# Fitting a minibinder to CGI121

Let's begin with an alanine near the end of our target's chain. Its side chain is just a methyl group, yet both contact helices of our starting binder converge on it. The target is CGI121, a subunit of the EKC/KEOPS complex, from leotiomyceta.

Here is the target sequence: MSTLETIALPHLPQHHLCVGLFKDVKNAAFLRQQLLAGNADFEYAFLDASVVISRMQFLAASFRGINDYASNRMKSHNVHSEIVFSFSPNNNIAESFRRFGISDTTQNVLAIKVLSPEMTAESVSQHLLQNIEGEPVDVSDANFAEVADQARLRKIYKLNVQTKKNAATVSKASEFKELETSILGVMALKGS

And here is the starting binder, 82 residues long: DELDELAKFFKENKEAIIKAFKTGDISQDDVLLLLYLLVTQMIKNKKVKKKAVKELVKLIREGNYEGLFKAIQQIVEYLKSQ

Co-folded model of the target and the binder:
């Protein structure tokens, strides 16, 4: 049964997201080829899930990409490429796709579609399930944490690895929230 | 306009926003996205943006929600003075 999710964004009532998280994807090369060929049927934001830490991270990137699209401030070709670009801590478009987009060997994929008024979440969900050869899982912070590469995330966003000095053990949940908040801050600045 | 709507939202929902941050309610995502909008889209001065982002991140990390609300109000007042 599909676990794809439809998400409404605050202050953007005309723009809903259809989102799916896929593990153990076998056909990332096929998906990447469709994007490179400009196949309109495959206009999605395909993210390498190893660099996605949480729901808030992809929601913030989606929000910025859609807002820049709606306000004629896009730097890339379409709203979906703008979402991938919006994950990046800088304004280098090619580097953004290399760091956050899928490669031929990507194992876990986050797929994001911005729904137009003519689209249904059901048709988008069916297309994703038919064309991504992987296991759909809940779009949850727990599942992101399972597949995220935190060392790589800290390197990309240029964040320190140091933990706070404590007499007691630092909880995994507290460390996750600190990393997430730092990433959102870096994304907000985006080379300012 | 958008700034007035954001200012009204934060003013009218102060207690609910603080409660949502403390309890981890799903509505926290809406508040964080609106903060993201406020900072990234509305602050044009690069130095002010950088300072605001650093302060907001610090306050969230410390769990200082009263300080967070005051910082949001200061940012709104700054934007209105522009």
């Amino acid at each position: 049964m599909s676990t794809l999710e439809t998400i409404a964004l605050p202050h953007l009532p005309q723009h809903h997201l259809c989102v799916g998280l896929f593990k153990d994807v076998k056909n990332a090369a096929f998906l990447r080829q469709q994007l490179l060929a400009g196949n309109a049927d495959f206009e999605y934001a395909f993210l390498d899930a190893s660099v996605v830490i949480s729901r808030m991270q992809f929601l913030a990137a989606s929000f910025r990409g859609i807002n820049d699209y709606a306000s004629n401030r896009m730097k890339s070709h379409n709203v979906h490429s703008e979402i991938v670009f919006s994950f990046s801590p800088n304004n280098n478009i090619a580097e953004s796709f290399r760091r956050f987009g899928i490669s031929d060997t990507t194992q876990n994929v986050l797929a994001i579609k911005v729904l137009s008024p003519e689209m249904t979440a059901e048709s988008v969900s069916q297309h994703l399930l038919q064309n991504i050869e992987g296991e759909p899982v809940d779009v949850s912070d727990a599942n992101f944490a399972e597949v995220a590469d935190q060392a790589r995330l800290r390197k990309i966003y240029k964040l320190n690895v140091q933990t706070k000095k404590n007499a007691a053990t630092v909880s995994k949940a507290s460390e996750f929230k600190e990393l997430e908040t730092s990433i959102l801050g870096v994304m907000a600045l985006k080379g300012s | 306009d958008e700034l007035d709507e954001l200012a009204k939202f934060f003013k009218e929902n102060k207690e609910a926003i603080i409660k949502a941050f403390k309890t981890g309610d799903i509505s926290q995502d809406d508040v964080l996205l609106l903060l993201y909008l406020l900072v990234t889209q509305m602050i044009k001065n690069k130095k002010v943006k950088k300072k605001a982002v650093k302060e907001l991140v610090k306050l969230i990390r410390e769990g200082n929600y009263e300080g967070l609300f005051k910082a949001i109000q200061q940012i709104v007042e700054y934007l209105k003075s522009q």

That alanine is Ala188. The binder's helix 2 reaches it across the target helix bearing Met56 and Phe63, while helix 3 follows the target from Thr181 to Leu189. Every structure and outcome here is computed by a model, with nothing measured. Each candidate carries replacements in the parent, our best binder so far, and is compared with it.

## The rim and the hydrophobic center

Our first candidate changes leucine 6 to alanine, aspartate 30 to proline and glutamine 41 to alanine. In the parent, Leu6 rests on target His11, Asp30 grazes Pro10, and Gln41 hydrogen-bonds to Asn67 and Arg73. The predicted effect on binding is detrimental. The model cannot place this candidate reliably. Lost hydrogen bonds or a proline straining helix 2 could be responsible.

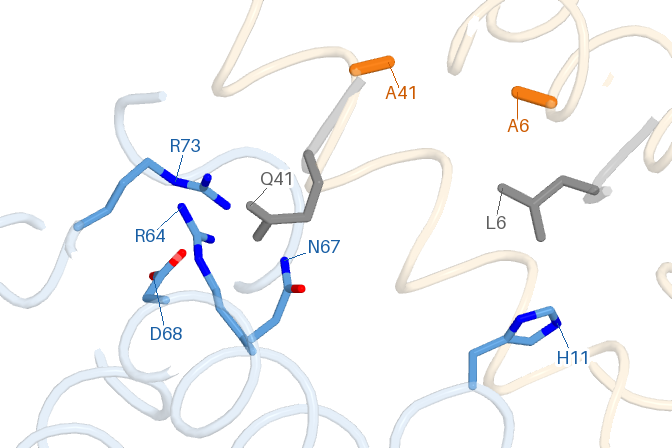
Glutamine 41 to alanine and leucine 6 to alanine, with old side chains gray, new ones orange, and target residues, including His11, Asn67 and Arg73, blue. The close-ups each come from a single predicted structure, whose polar contacts are dashed; the discussion ignores those that don't recur across predictions.

Next comes lysine 44 to glutamate, at a loop position with no lasting target contact. This variant is predicted to associate less readily than the parent. Its placement is uncertain, so contacts offer no explanation, though the charge reversal may matter.

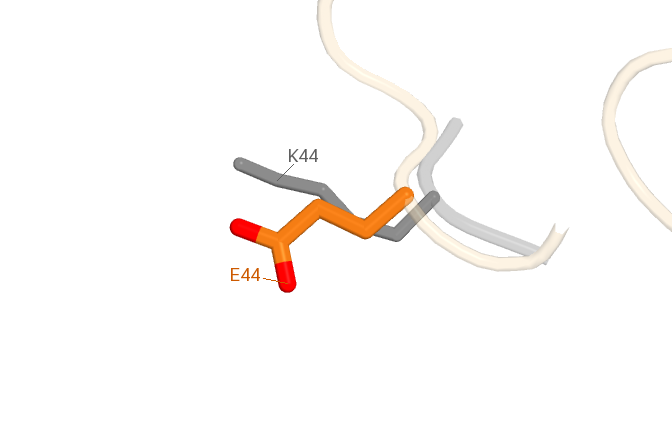
Lysine 44 to glutamate, with no target residue near enough to draw.

Now take valine 53 to isoleucine, where helix 3 sits against target Gly185, Ala188 and Leu189. Predicted binding goes down, and no dependable pose emerges. Small target residues let a helix approach closely, so perhaps even one extra carbon crowds the fit.

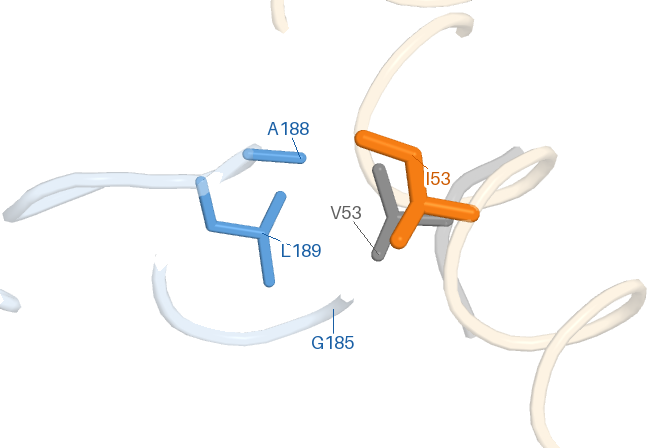
Valine 53 to isoleucine, beside target Gly185, Ala188 and Leu189.

We turn to leucine 33 to glutamine with leucine 34 to phenylalanine. Leu33 nestles among target Pro10, Met56, Leu59, Ala60 and Phe63, and Leu34 touches His11. The binder is now expected to bind far less readily, and its position is unresolved. Burying a polar amide in that greasy patch is a plausible cost, although the phenylalanine could contribute.

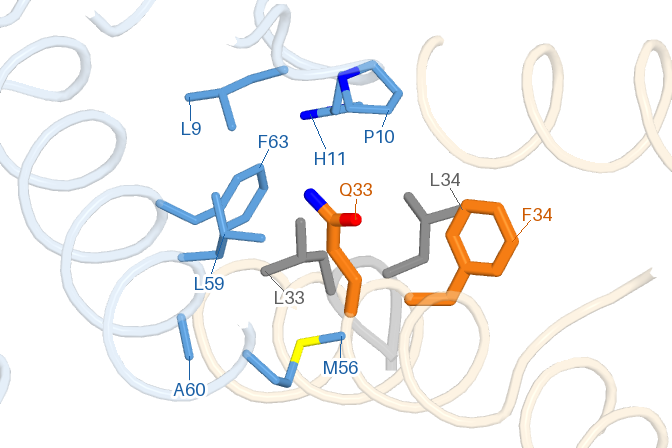
Leucine 33 to glutamine and leucine 34 to phenylalanine, near target His11, Met56, Leu59 and Phe63.

This candidate combines aspartate 29 to glutamate, threonine 40 to tryptophan and lysine 50 to tyrosine. The original residues touch target Met56, Ala188 and Leu189, respectively. In the model, these replacements strongly disfavor binding and leave no trustworthy arrangement. The rings may be too bulky, but we cannot separate the three changes.

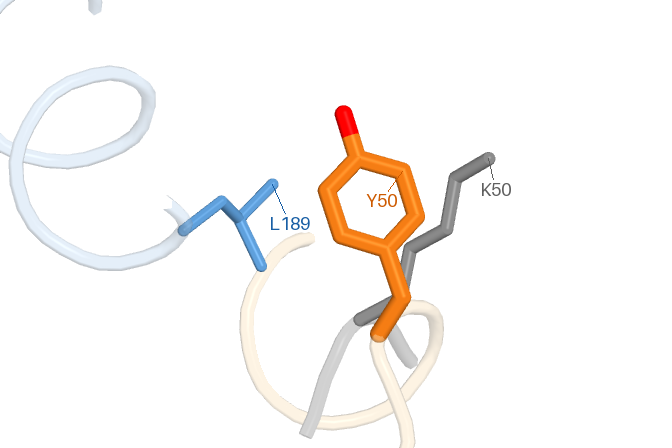
Lysine 50 to tyrosine near target Leu189, with the variant laid onto the parent's pose.

## Around the target's Ala188

Consider tyrosine 36 to arginine. The tyrosine lies against target Ala60, Arg64 and Ala188. The computed effect on binding is severely detrimental, with no credible pose. Presumably a flexible, charged chain substitutes poorly for a flat ring, especially beside the target's own positive Arg64.

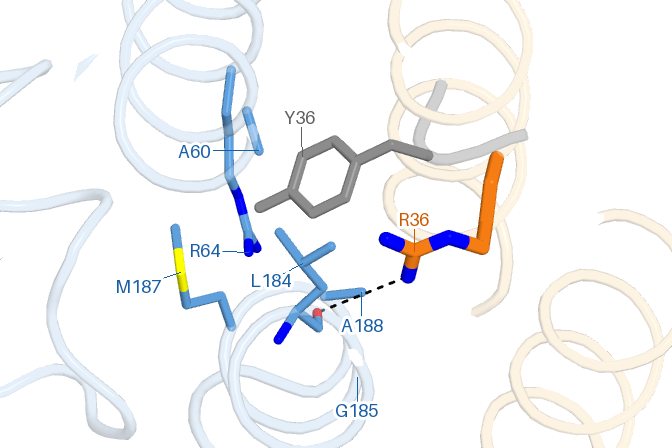
Tyrosine 36 to arginine, among target Ala60, Arg64, Leu184 and Ala188.

Tyrosine 36 to arginine returns, joined by arginine 61 to lysine, which alters a hydrogen-bond partner of target Ser182. This variant is predicted to associate much less readily than the parent, and again cannot be placed with confidence. The replacement at 36 suffices for a large drop, so we learn little about position 61.

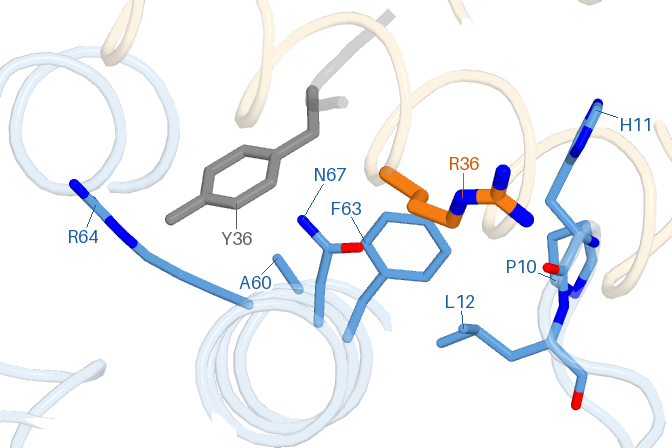
Tyrosine 36 to arginine, laid onto the parent's pose, near target Ala60, Phe63 and Arg64.

One helical turn along, we have threonine 40 to glutamate, where the threonine touches target Ala188. Modelled binding goes down. With the pose in doubt, we can only infer that a longer, charged side chain sits badly against a methyl group.

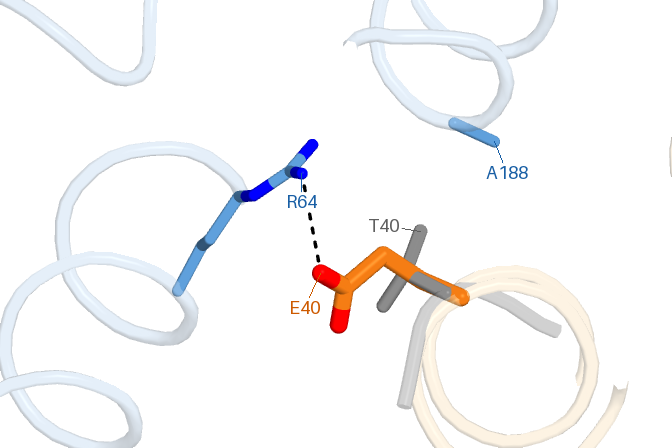
Threonine 40 to glutamate, near target Arg64 and Ala188.

Now we pair lysine 49 to leucine with valine 53 to aspartate. Lys49 just brushes target Ala188, Leu189 and Ser192, while Val53 occupies the close approach over Gly185. The binder is expected to bind much less readily, and the model settles on no clear complex. Burying a carboxylate at 53 is the likelier problem, though it is not tested alone.

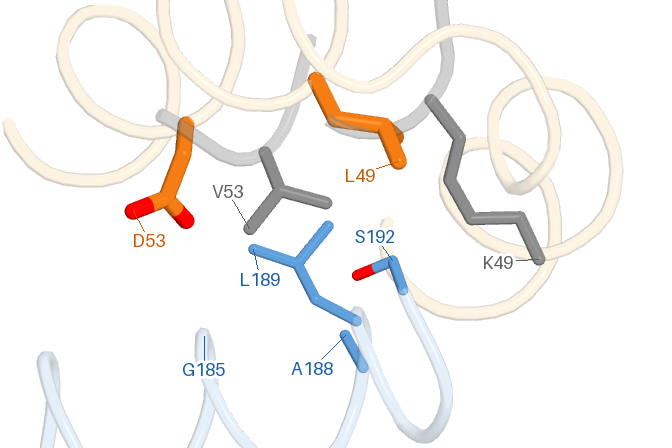
Valine 53 to aspartate and lysine 49 to leucine, beside target Gly185, Ala188, Leu189 and Ser192.

## The binder's loop and helix 2

Here is lysine 46 to arginine, at a loop position without a persistent target contact. This replacement favors binding in the prediction, and the candidate becomes the parent. Arg46 grazes target Gly191, and binder Leu34 gains contact with Pro10. Arginine's reach may help, but such a light touch explains little.

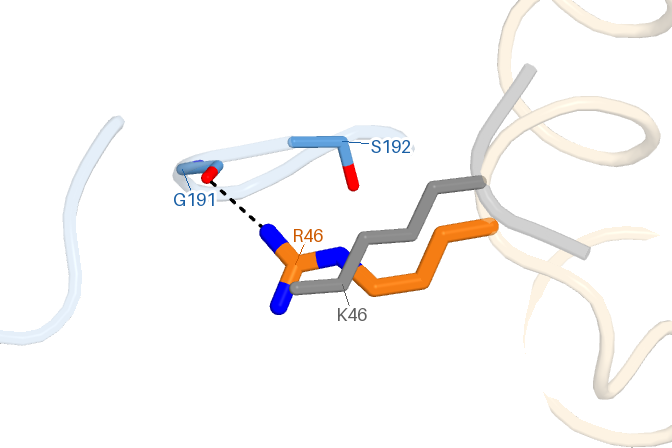
Lysine 46 to arginine, near target Gly191 and Ser192.

The next candidate carries isoleucine 17 to threonine, aspartate 29 to glutamate and isoleucine 43 to valine. Only Asp29 has a steady target partner, Met56. The predicted effect on binding is unfavorable. None of the new residues holds a target contact. Trimming the isoleucines might loosen the binder's own packing, but that is conjecture.

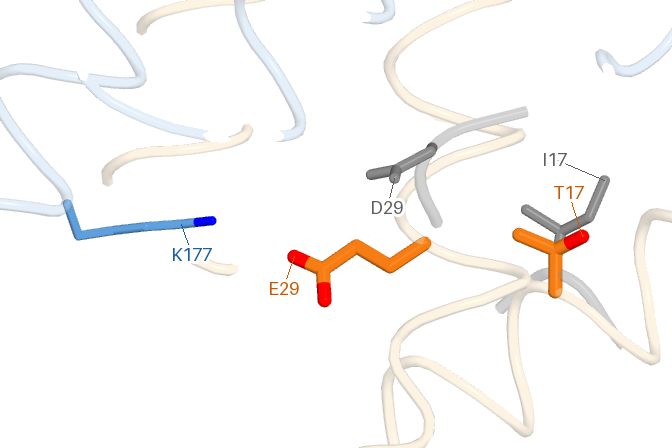
Aspartate 29 to glutamate and isoleucine 17 to threonine, with the parent laid onto the new pose and target Lys177 drawn.

We see aspartate 29 to glutamate again, now with leucine 37 to asparagine. Asp29 touches target Met56, and Leu37 touches His11 and Phe63. This variant is computed to associate more readily, so both replacements pass into the new parent.

Glu29 forms a salt bridge with target Arg55 and lies against Met56 and Leu59, while Asn37 keeps Phe63. Binder Tyr36 gains Leu184 and a hydrogen bond to the Ala188 backbone, and Arg46 reaches Leu189. Meanwhile, binder Gln41, Val53 and Ile60 let go of Arg73, Leu189 and Thr181, respectively. Glutamate's extra length plausibly permits the bridge, but both earlier candidates carrying it fell behind, so context seems to matter.

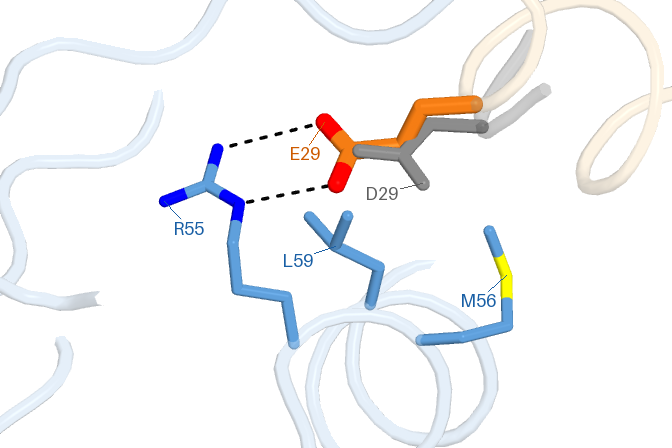
Aspartate 29 to glutamate, beside target Arg55, Met56 and Leu59.

## Across both contact helices

Take tyrosine 36 to histidine. The parent's tyrosine touches target Ala60, Leu184 and Ala188, and hydrogen-bonds to the backbone of the latter two. Predicted binding falls steeply, with no reliable placement. The shorter, more polar ring probably cannot reproduce both the packing and the hydroxyl's reach.

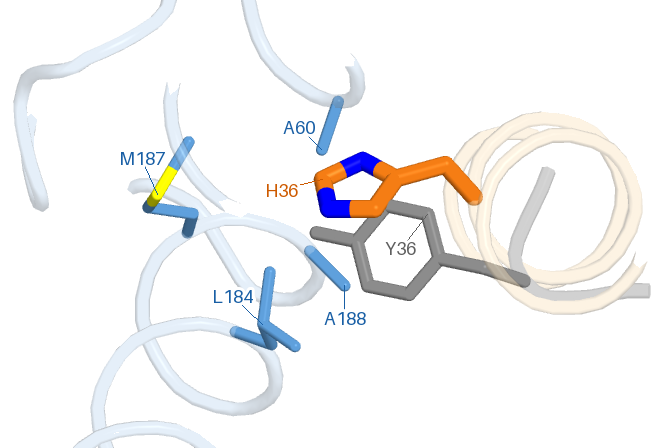
Tyrosine 36 to histidine, among target Ala60, Leu184, Met187 and Ala188.

Now come glutamate 29 to aspartate, arginine 46 to valine and valine 57 to arginine. Glu29 pairs with target Arg55, Arg46 touches Leu189 and hydrogen-bonds to the Ser192 backbone, and Val57 rests on Thr181 and Leu184. The binder is expected to bind far less readily, and its pose is uncertain. Shortening either polar residue could hurt, as could putting charge at 57.

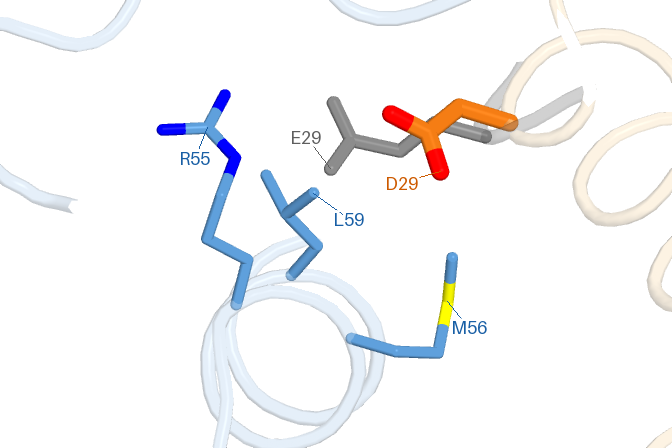
Glutamate 29 to aspartate, laid onto the parent's pose, near target Arg55, Met56 and Leu59.

We revisit leucine 6 to alanine, this time alone. In this parent, the leucine has no regular target contact. The replacement disfavors binding in the model. The alanine makes no contact either, and binder Arg46 gains a hydrogen bond to target Ser192. Contacts don't explain the decline; perhaps Leu6 supports the binder's fold.

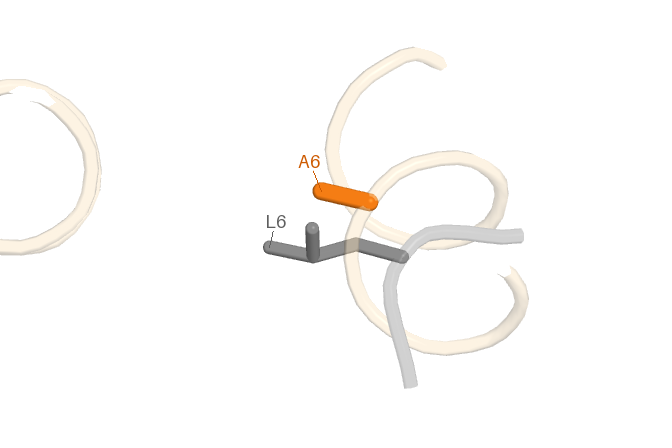
Leucine 6 to alanine, with no target residue within drawing range.

This candidate brings aspartate 30 to methionine, lysine 44 to arginine and lysine 54 to phenylalanine. Asp30 touches target Pro10, Lys44 has no steady partner, and Lys54 touches Thr181. The predicted effect on binding is favorable, and all three enter the parent.

Met30 stays on target Pro10. Arg44 makes a salt bridge with Asp68 and leans on Arg73, despite the like charges of Arg73 and Arg64. Phe54 spreads over Ser182, Gly185, Val186 and Leu189. Binder Ile43 gains Ala188 and Val53 regains Leu189, while Glu29, Leu33 and Arg46 lose Met56, Pro10 and Leu189, respectively. A ring suits the flat surface over a glycine, but the credit belongs to the group.

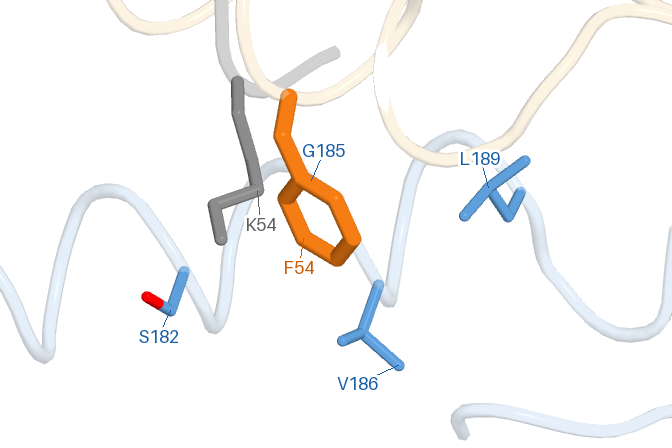
Lysine 54 to phenylalanine, with the parent laid onto the new pose, by target Ser182, Gly185, Val186 and Leu189.

Next are valine 31 to alanine, tyrosine 36 to histidine and threonine 40 to valine. Val31 has no stable target contact, Tyr36 holds Ala60, Leu184 and Ala188, and Thr40 touches Ala188. This variant is predicted to associate less readily. His36 instead meets target Arg64 and hydrogen-bonds to Asn67 and Asp68. Val40 only skims Arg73, and Ala31 makes no contact. Binder Arg61 gains Glu180, while Arg44 loses its packing on Arg73. The new polar contacts apparently fail to offset the departure from Ala188.

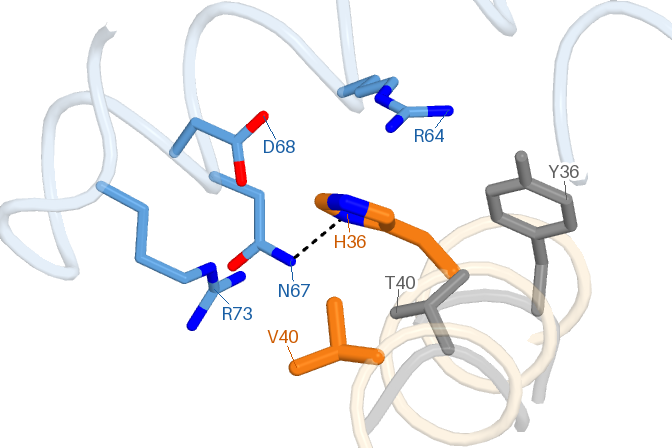
Tyrosine 36 to histidine and threonine 40 to valine, with the parent laid onto the new pose, near target Arg64, Asn67, Asp68 and Arg73.

Here tyrosine 36 to histidine accompanies isoleucine 43 to valine. Both original residues touch target Ala188, and Ile43 also touches Leu189. Computed binding drops sharply. His36 keeps the tyrosine's packing partners and the Leu184 backbone bond, but lacks the bond to Ala188. Val43 retains only Leu189. Binder Thr40, Arg44 and Val57 lose packing on Ala188, Arg73 and Leu184, respectively, although Glu29 recovers Met56. Again, a loosened hold around Ala188 is a reasonable inference.

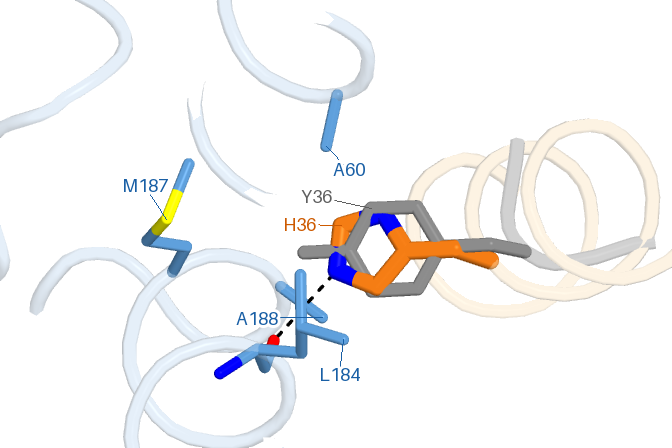
Tyrosine 36 to histidine, beside target Ala60, Leu184, Met187 and Ala188.

## What this surface asks of a binder

The best design overall is the candidate that introduced Phe54: DELDELAKFFKENKEAIIKAFKTGDISQEMVLLLLYNLVTQMIRNRKVKKKAVFELVKLIREGNYEGLFKAIQQIVEYLKSQ

It differs from the start at Glu29, Met30, Asn37, Arg44, Arg46 and Phe54. Its modelled interface is confident, and its predicted binding is far better.

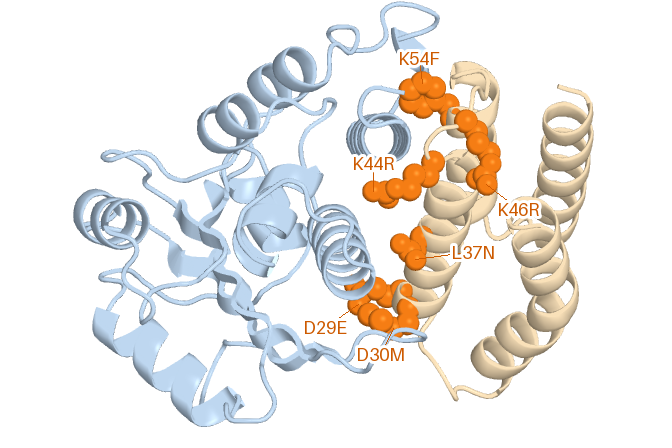
The final complex, with the target pale blue, the binder pale orange, and side chains that differ from the start as orange spheres.

The predictions most clearly favor tyrosine at binder position 36, packing against target Ala60, Leu184 and Ala188 and hydrogen-bonding to the backbone. They favor compact, uncharged residues nearby: threonine at 40 and valine at 53. With evidence only from combined replacements, they also favor leucine at 33 against target Met56, Leu59 and Phe63, isoleucine at 43, valine at 57 and phenylalanine at 54 over Gly185.

Around this center, the favored design places long charged side chains: binder Glu29, Arg44 and Arg61 pair with target Arg55, Asp68 and Glu180. Arginine at 46 and leucine at 6 are also preferred, though contacts explain little of either.

The predictions argue against arginine or histidine at 36, glutamate at 40 or 44, and added bulk or charge at 53. Above all, they favor a close, uncharged fit around the target's Ala188.